The target is an Hpt domain-containing protein from a Bacteroidales bacterium.

Target sequence: MNRKFKYVKLSYLKELSEESNDFIAEMINIFIRQVPVYITNMNKYLKDRNYEALNREAHTAKSSAMVFNMEETAEILKEIELTANDNNRNSISALISKAGNELNLACRELTDYLSEITNS

Starting antibody Fv, with its heavy chain (HC) and light chain (LC) each numbered sequentially: VH: QVQLQESGAELMKPGASVKLSCKTSGYDFIIYFMEWLKQRPGHGLEWVGEIFKFHDFVKYNEKFKGRATFTADTSSNMAYMQLSSLTTEDSAIYYCARDDTTGVYAMDYWGQGTSVTVSS VL: DIVMTQSPSSLSVSAGEKVTLSCKSSQSLYFSFLGLRLLAWYQQKPGQAPKLLIYGADNRASGVPDRFTGSGSGTDFTLTISSVQAEDLAVYYCQNSRFWHVTFGAGTKLELK

Here is the predicted structure of the unmutated complex.
């Protein structure tokens, strides 16, 4: 069974789970539920100029992305976390869109993987 | 505001199929999980499964796999559950419910329920 | 599947009394990676759909009176109603969602004397 992941690597999650499909499925399920929340909240906090909340949300999203070894996405989220302010709102909005798109594409990859490990 | 309106009561014969509907309003249907639940008198609540239209994702409780089918029409904000090969044990109230965007299975809005009666 | 055991199955109390409802799971509901307890409580009044009371074991849902308190960890959870009101007559269900599978307890029926 070959999986082609563009955004995700499962090596860390598989090591943590000791290759348990039930644990992996649970982690993936929680991630795909949380990604829309991360994107919605980051956009809301930016709109509201609430940079403290934006930084916390970006940090949480980054931590979740790192479980799936999404290194490039995590760097985008780290930049949002560390740099967002009133002087760069358009730039930060673009970063949220980019990270959000990558997170959503990762979710599609993971959803396909879930179908394979839960339907066999 | 947030509302889930379910279809009307169904009287069915064993072996038939039924299709229940859930019309949503007041929120973005696509980005929330929708749960389907069964409640028989004296048996409490049983999870049938879920649909997440944003990623075209479905998960069925194993007890209903192969008989239950979830679909949705995003243009009309309608979700559907079809249940085939009905028996008297399928006589129940069926709910659709929105899962909270927190990602931890918190069904914060429920439809009013659809009664299905299967009699020989 | 994780089995959820609720006790008592029914309870008859006077208005103003404090009640405690028990929910025990056959496996831990603690999801350590996110520090979450995957346990919710629902209230269902006669002829109505269930209503979310508590999520994450101890967080009150919007609009839920503060007399409702969830607590517990691991496999043992409680719902406490500090001073029962007439409007609290209902069946109370706990819900598990560990391992991507949702299960409910059989419910506790609360009645007033």
């Amino acid at each position: 069974m070959n999986r082609k992941f563009k955004y995700v690597k499962l090596s860390y999650l598989k090591e943590l789970s000791e290759e348990s499909n039930d644990f992996i499925a649970e982690m993936i399920n929680i991630f795909i539920r949380q990604v829309p929340v991360y994107i919605t909240n980051m956009n809301k906090y930016l709109k509201d100029r609430n940079y403290e909340a934006l930084n916390r949300e970006a940090h949480t999203a980054k931590s979740s992305a790192m479980v799936f070894n999404m290194e490039e996405t995590a760097e985008i989220l780290k930049e949002i976390e560390l740099t967002a302010n009133d002087n760069n709102r358009n730039s930060i909005s673009a970063l949220i869109s980019k990270a959000g798109n990558e997170l959503n594409l990762a979710c599609r990859e993971l959803t396909d993987y879930l179908s394979e490990i839960t339907n066999s | 505001q947030v509302q889930l309106q379910e279809s009307g009561a169904e009287l069915m014969k064993p072996g038939a199929s039924v299709k229940l509907s859930c019309k949503t309003s007041g929120y973005d249907f696509i980005i929330y999980f929708m749960e389907w639940l069964k409640q028989r008198p004296g048996h409490g609540l049983e999870w049938v499964g879920e649909i997440f239209k944003f990623h075209d994702f479905v998960k069925y409780n194993e007890k209903f796999k192969g008989r239950a089918t979830f679909t949705a029409d995003t243009s009309s904000n309608m979700a559907y559950m079809q249940l085939s090969s009905l028996t008297t044990e399928d006589s129940a109230i069926y709910y659709c419910a929105r899962d909270d965007t927190t990602g931890v299975y918190a069904m914060d809005y429920w439809g009013q329920g659809t009664s299905v009666t299967v009699s020989s | 599947d994780i089995v959820m055991t609720q006790s008592p199955s029914s309870l008859s109390v006077s208005a103003g009394e404090k009640v405690t409802l028990s929910c025990k799971s056959s496996q831990s509901l603690y999801f350590s990676f996110l520090g979450l307890r995957l346990l919710a409580w629902y209230q269902q009044k006669p002829g109505q759909a269930p209503k979310l009371l508590i999520y994450g074991a101890d967080n009150r849902a919007s609009g839920v009176p503060d007399r409702f308190t969830g607590s517990g960890s691991g496999t043992d959870f409680t719902l406490t109603i500090s001073s029962v009101q007439a409007e609290d007559l209902a069946v109370y269900y706990c819900q598990n969602s560990r391992f991507w599978h949702v299960t409910f307890g059989a419910g506790t029926k609360l009645e007033l004397k």

All structures and outcomes here are computed predictions, not experimental measurements.

Does combining HC I31Y, HC F57R and HC Y105K damage binding to the target? Prediction: It does; binding suffers badly, and the starting design remains the template, the best design so far. In the template, HC F57 packs against the target's T111 and L114, HC I31 grazes its P36 and T40, and HC Y105 has no consistent partner. The mutant cannot be placed reliably on the target. Arginine may suit the nonpolar patch at L114 poorly, but any of the mutations could be responsible.

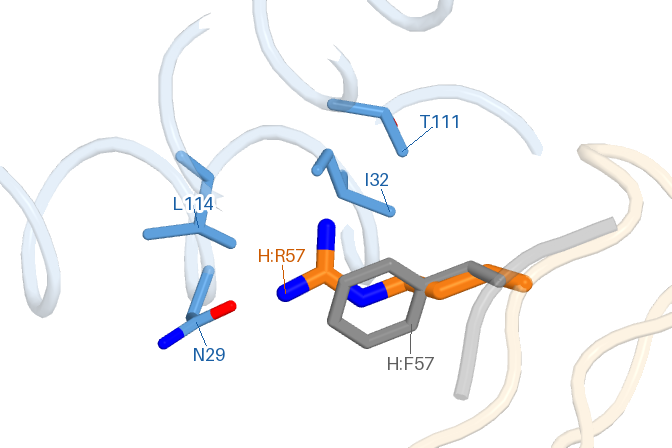
HC F57R by target N29, I32, T111 and L114, with the old side chain gray, the new one orange and target residues blue. Here and below, any dashes link polar atoms that lie close in one sampled model; some don't hold up in repeat predictions, and the text doesn't count them.

Do HC K59S, LC F33A and LC F99N together favour binding or disfavour it? Prediction: They strongly disfavour it, and the template stands. Beforehand, LC F33 covers target L16, F23 and M27, the LC F99 backbone hydrogen-bonds to target E26, and HC K59 brushes target T118. Afterwards, no dependable binding geometry emerges. Alanine is probably too small for that hydrophobic cluster, though its effect is not isolated.

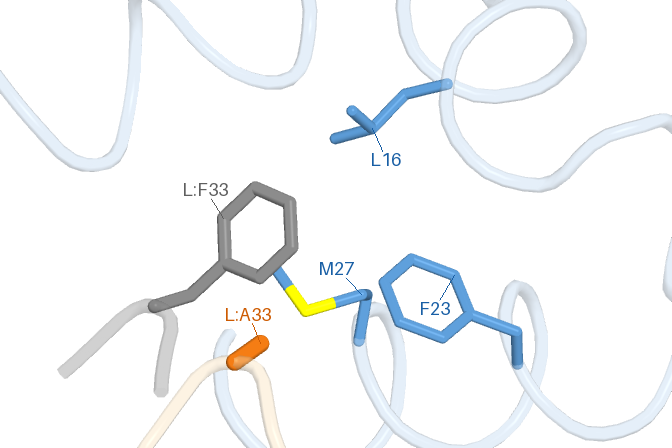
LC F33A by target L16, F23 and M27.

Does LC F31L impair binding? Prediction: No, it improves binding, and this mutant becomes the template. The phenylalanine in CDR-L1 packs against target F23, E26, M27 and I30, whereas leucine only skims F23, E26 and I30. Nearby LC L34 gains contact with M27, so the smaller side chain may let the loop settle better.

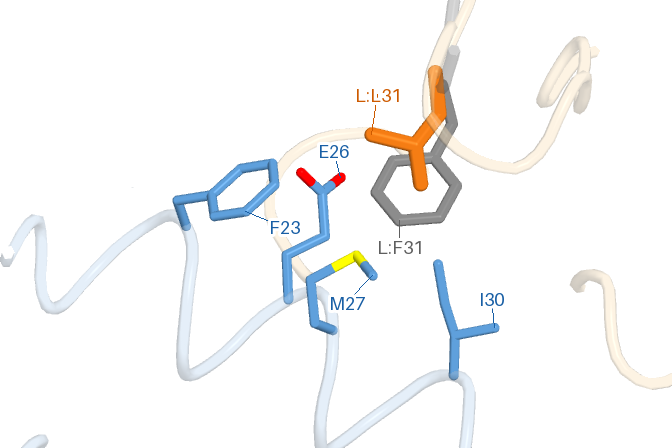
LC F31L by target F23, E26, M27 and I30.

Would a mutant carrying HC F33M, HC F52G and LC R98F outcompete the template? Prediction: No, it would plausibly lose by a wide margin, so it is dropped. HC M33 keeps target R33 but gives up I32, and HC G52 loses the ring's light contact with target I32 and P36. LC F98 still lies against target E26 but cannot form arginine's salt bridge. Target R33 also loses a salt bridge to HC E35 and both a hydrogen bond and packing from HC Y105. New packing on target P36 and R33 apparently cannot repay these losses.

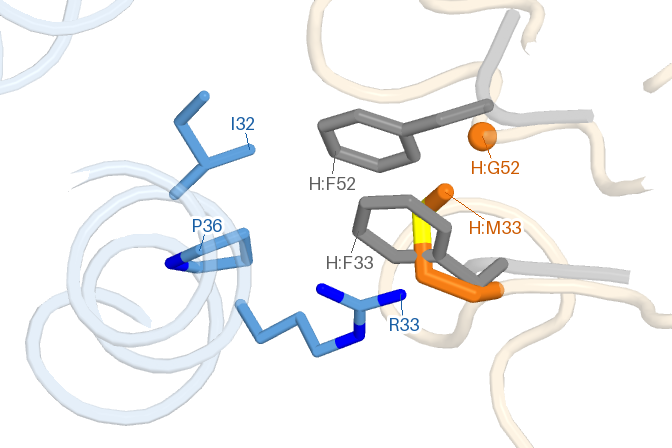
HC F33M and HC F52G by target I32, R33 and P36.

Is binding damaged by HC H55Y, HC Y105F and LC F33L together? Prediction: It isn't; binding improves, and all three enter the template. In CDR-H2, HC H55 rests on target C107, R108 and T111. Tyrosine keeps the first two, reaches I32 and hydrogen-bonds to N104. HC F105 still packs on target R33 but lacks the former hydrogen bond, while LC L33 keeps target L16 and M27 and gives up V67. The longer reach of HC Y55 is an attractive explanation, but the credit belongs to the set.

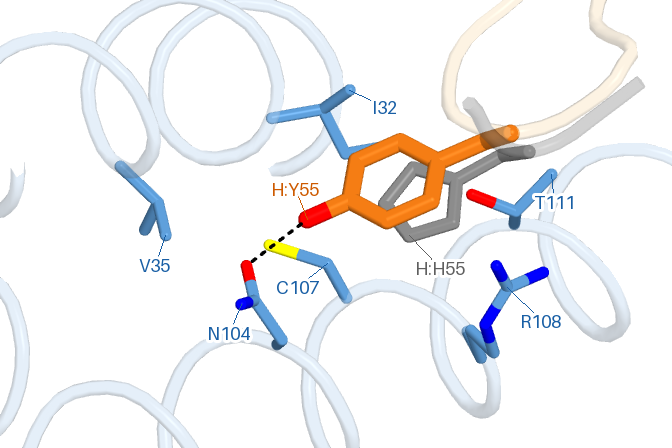
HC H55Y by target I32, V35, N104, C107, R108 and T111.

Does pairing HC F54I with LC W100T favour binding or disfavour it? Prediction: It favours it, and both are carried forward. HC position 54 shifts its packing from target N104 to P36 and keeps its backbone hydrogen bond to R108. LC W100 hydrogen-bonds to target N29 and packs on N29 and L114, whereas threonine rests on A25. HC Y55 trades target I32 for P36 and N104, and HC D56 gains a salt bridge to target R108. Although HC F52 leaves target P36 and HC T101 leaves V37, shedding two bulky rings may seat CDR-H2 better.

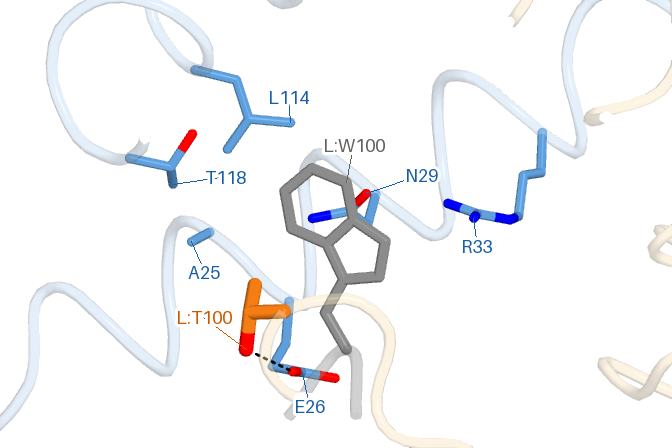
LC W100T by target A25, E26, N29, R33, L114 and T118.

Is binding impaired by LC F99P? Prediction: Yes, it is impaired, and phenylalanine stays. This CDR-L3 ring packs against target N29, I30 and R33. Proline keeps all three and adds E26, but HC F105 loses target R33, and LC L31 and LC L33 both lose target F23. Proline's constrained backbone may shift the surrounding loops.

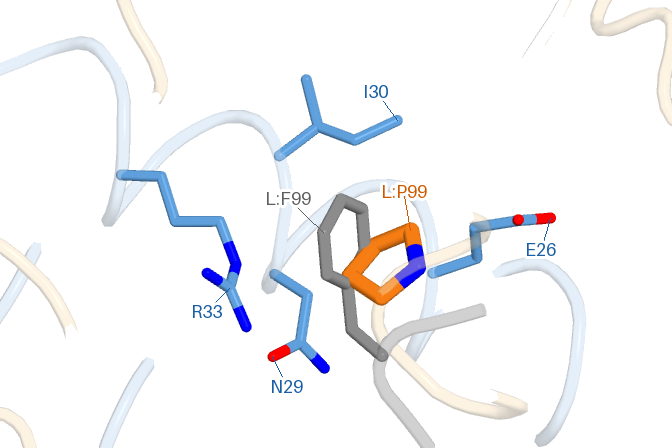
LC F99P by target E26, N29, I30 and R33.

Would a mutant with HC I31V, HC G103L and LC L38F beat the template to the target? Prediction: No, it would plausibly lose, and the template is kept. HC position 31 packs on target P36 either way, and HC position 103 finds no lasting partner. LC F38 grazes target E26, as leucine does, and also I30. Despite gains elsewhere, LC L33 loses target F23 and LC F99 loses target N29 and I30, so the added bulk may displace useful packing.

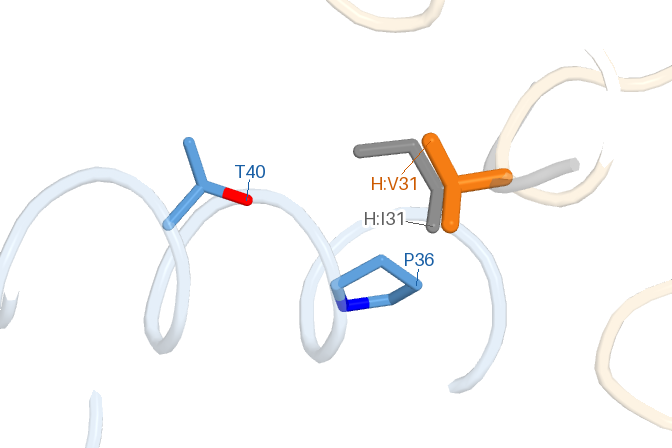
HC I31V by target P36 and T40.

Does HC Y55E damage binding? Prediction: It does, severely, and tyrosine stays. HC Y55 spans target P36, N104, C107, R108 and T111 and hydrogen-bonds to N104. With glutamate, the model finds no convincing complex. A negative charge might seem to suit R108, but this site appears to need a ring's broad surface, which histidine and tyrosine both offer.

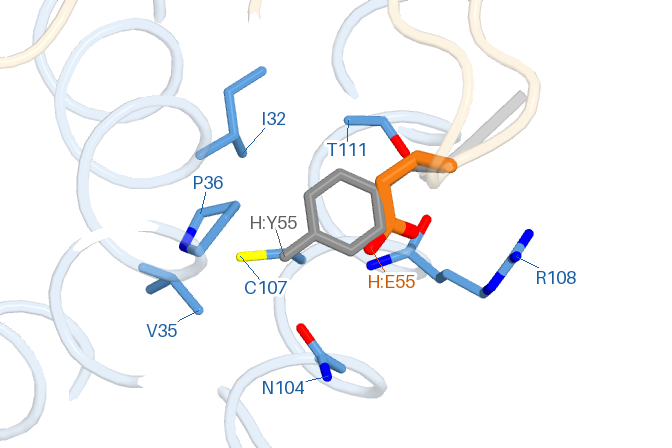
HC Y55E laid onto the template's pose, by target I32, V35, P36, N104, C107, R108 and T111.

Do LC S97T and LC F99P together favour binding or disfavour it? Prediction: They disfavour it, and neither is adopted. LC position 97 has no regular target contact before or after. At LC position 99, proline touches target E26 and N29 but gives up I30 and R33. The result resembles that of proline alone, making it the likelier cause.

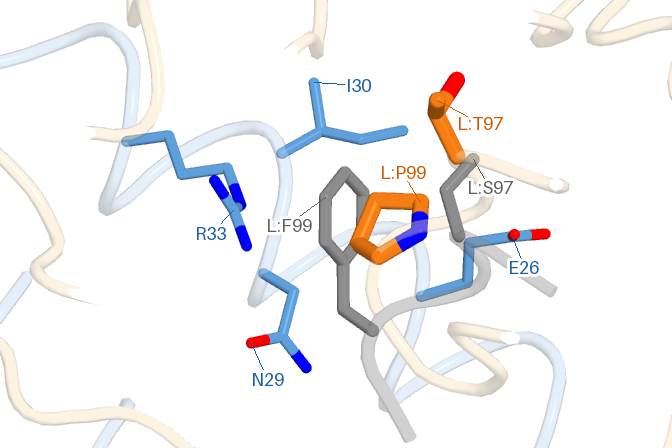
LC F99P and LC S97T by target E26, N29, I30 and R33.

Does combining HC T101V with LC S97T impair binding? Prediction: No; binding is left about level, and the template is unchanged. In CDR-H3, valine keeps threonine's packing on target R33 and adds V37. LC position 97 still has no stable partner, while LC H101 gains a hydrogen bond to target D22. These extra contacts bring no clear advantage.

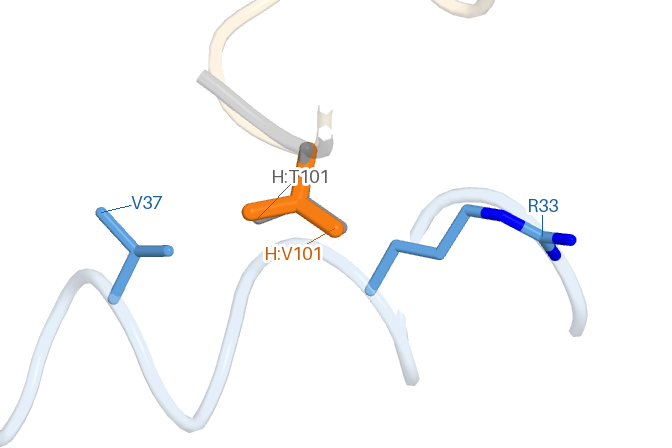
HC T101V by target R33 and V37.

Would the HC I31L mutant outcompete the template? Prediction: No, it would plausibly lose, so isoleucine stays. Both side chains pack on target P36, and HC Y55 even gains target I32. The contacts do not explain the decline.

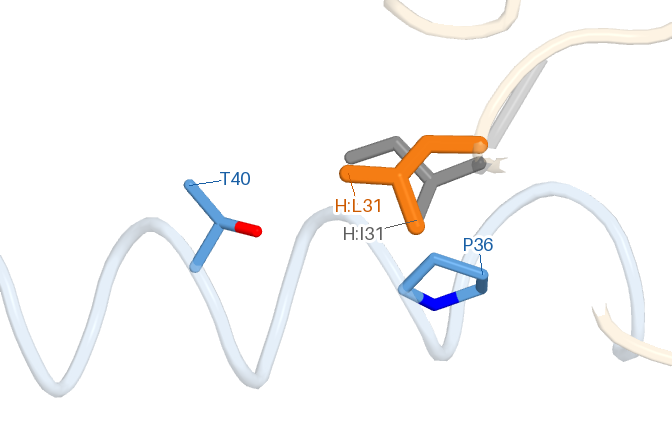
HC I31L by target P36 and T40.

Is binding damaged by HC T101V together with LC F99P? Prediction: It is; binding suffers, and the template holds. HC position 101 moves from target R33 to V37, LC position 99 exchanges target I30 and R33 for E26, and LC L31 loses target F23. Thinner packing around R33 may contribute.

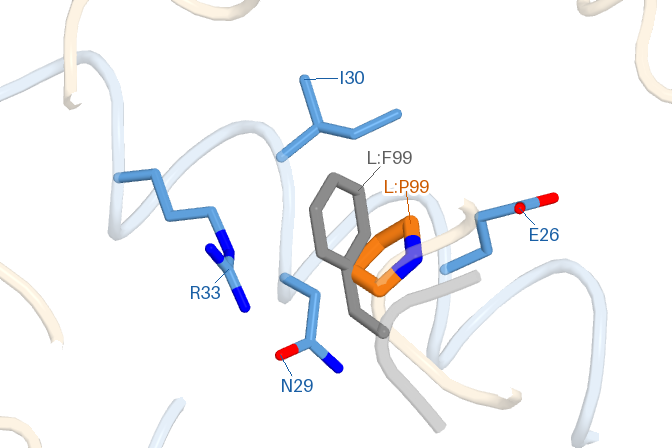
LC F99P by target E26, N29, I30 and R33.

Does HC T101V alone favour binding or disfavour it? Prediction: It disfavours it, and threonine stays. Valine again packs on target V37 in place of R33. Since the mutant in which valine keeps R33 comes out level, contact with R33 seems the more valuable of the two.

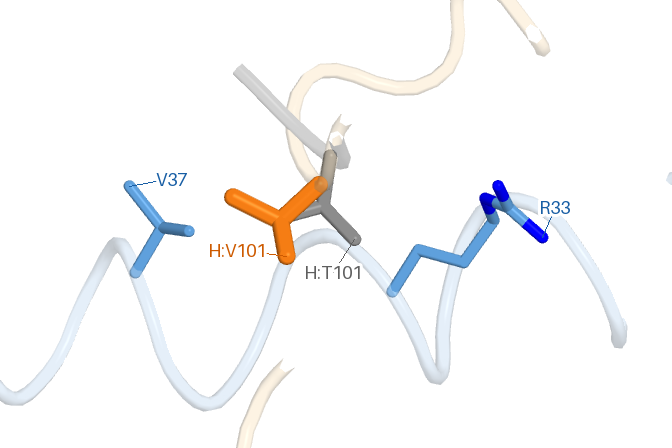
HC T101V by target R33 and V37.

The best design overall carries HC F54I, HC H55Y, HC Y105F, LC F31L, LC F33L and LC W100T. It is predicted to bind far better than the starting design, with a confidently modelled interface.

Final sequence: VH: QVQLQESGAELMKPGASVKLSCKTSGYDFIIYFMEWLKQRPGHGLEWVGEIFKIYDFVKYNEKFKGRATFTADTSSNMAYMQLSSLTTEDSAIYYCARDDTTGVFAMDYWGQGTSVTVSS VL: DIVMTQSPSSLSVSAGEKVTLSCKSSQSLYLSLLGLRLLAWYQQKPGQAPKLLIYGADNRASGVPDRFTGSGSGTDFTLTISSVQAEDLAVYYCQNSRFTHVTFGAGTKLELK

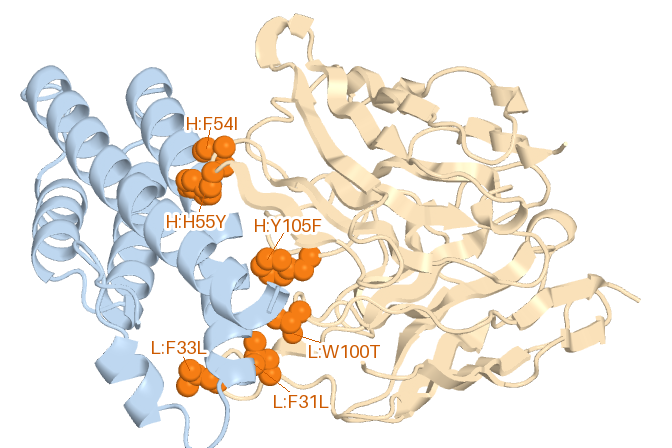
The final complex, with the target pale blue, the binder pale orange and side chains that differ from the start as orange spheres.

The predictions favour a binder that surrounds target R33, with acidic HC E50 and HC D99 pairing with its charge while HC F33, HC T101, HC F105 and LC F99 pack against it. On the surface from target N104 to L114, they favour aromatic rings at HC Y55 and HC F57, with HC D56 meeting target R108. Isoleucines at HC positions 31 and 54 cover target P36. Leucines at LC positions 31, 33 and 34 suit the hydrophobic cluster of target L16, F23 and M27. Basic LC R98 pairs with target E26, and a small LC T100 suffices at target A25.

Taken singly, the mutations to avoid are HC Y55E, LC F99P, HC I31L and HC T101V. Stripping the hydrophobic side chain from HC position 52 or LC position 33, or replacing HC F57 or LC R98, also looks risky, though those changes are tested only in combinations.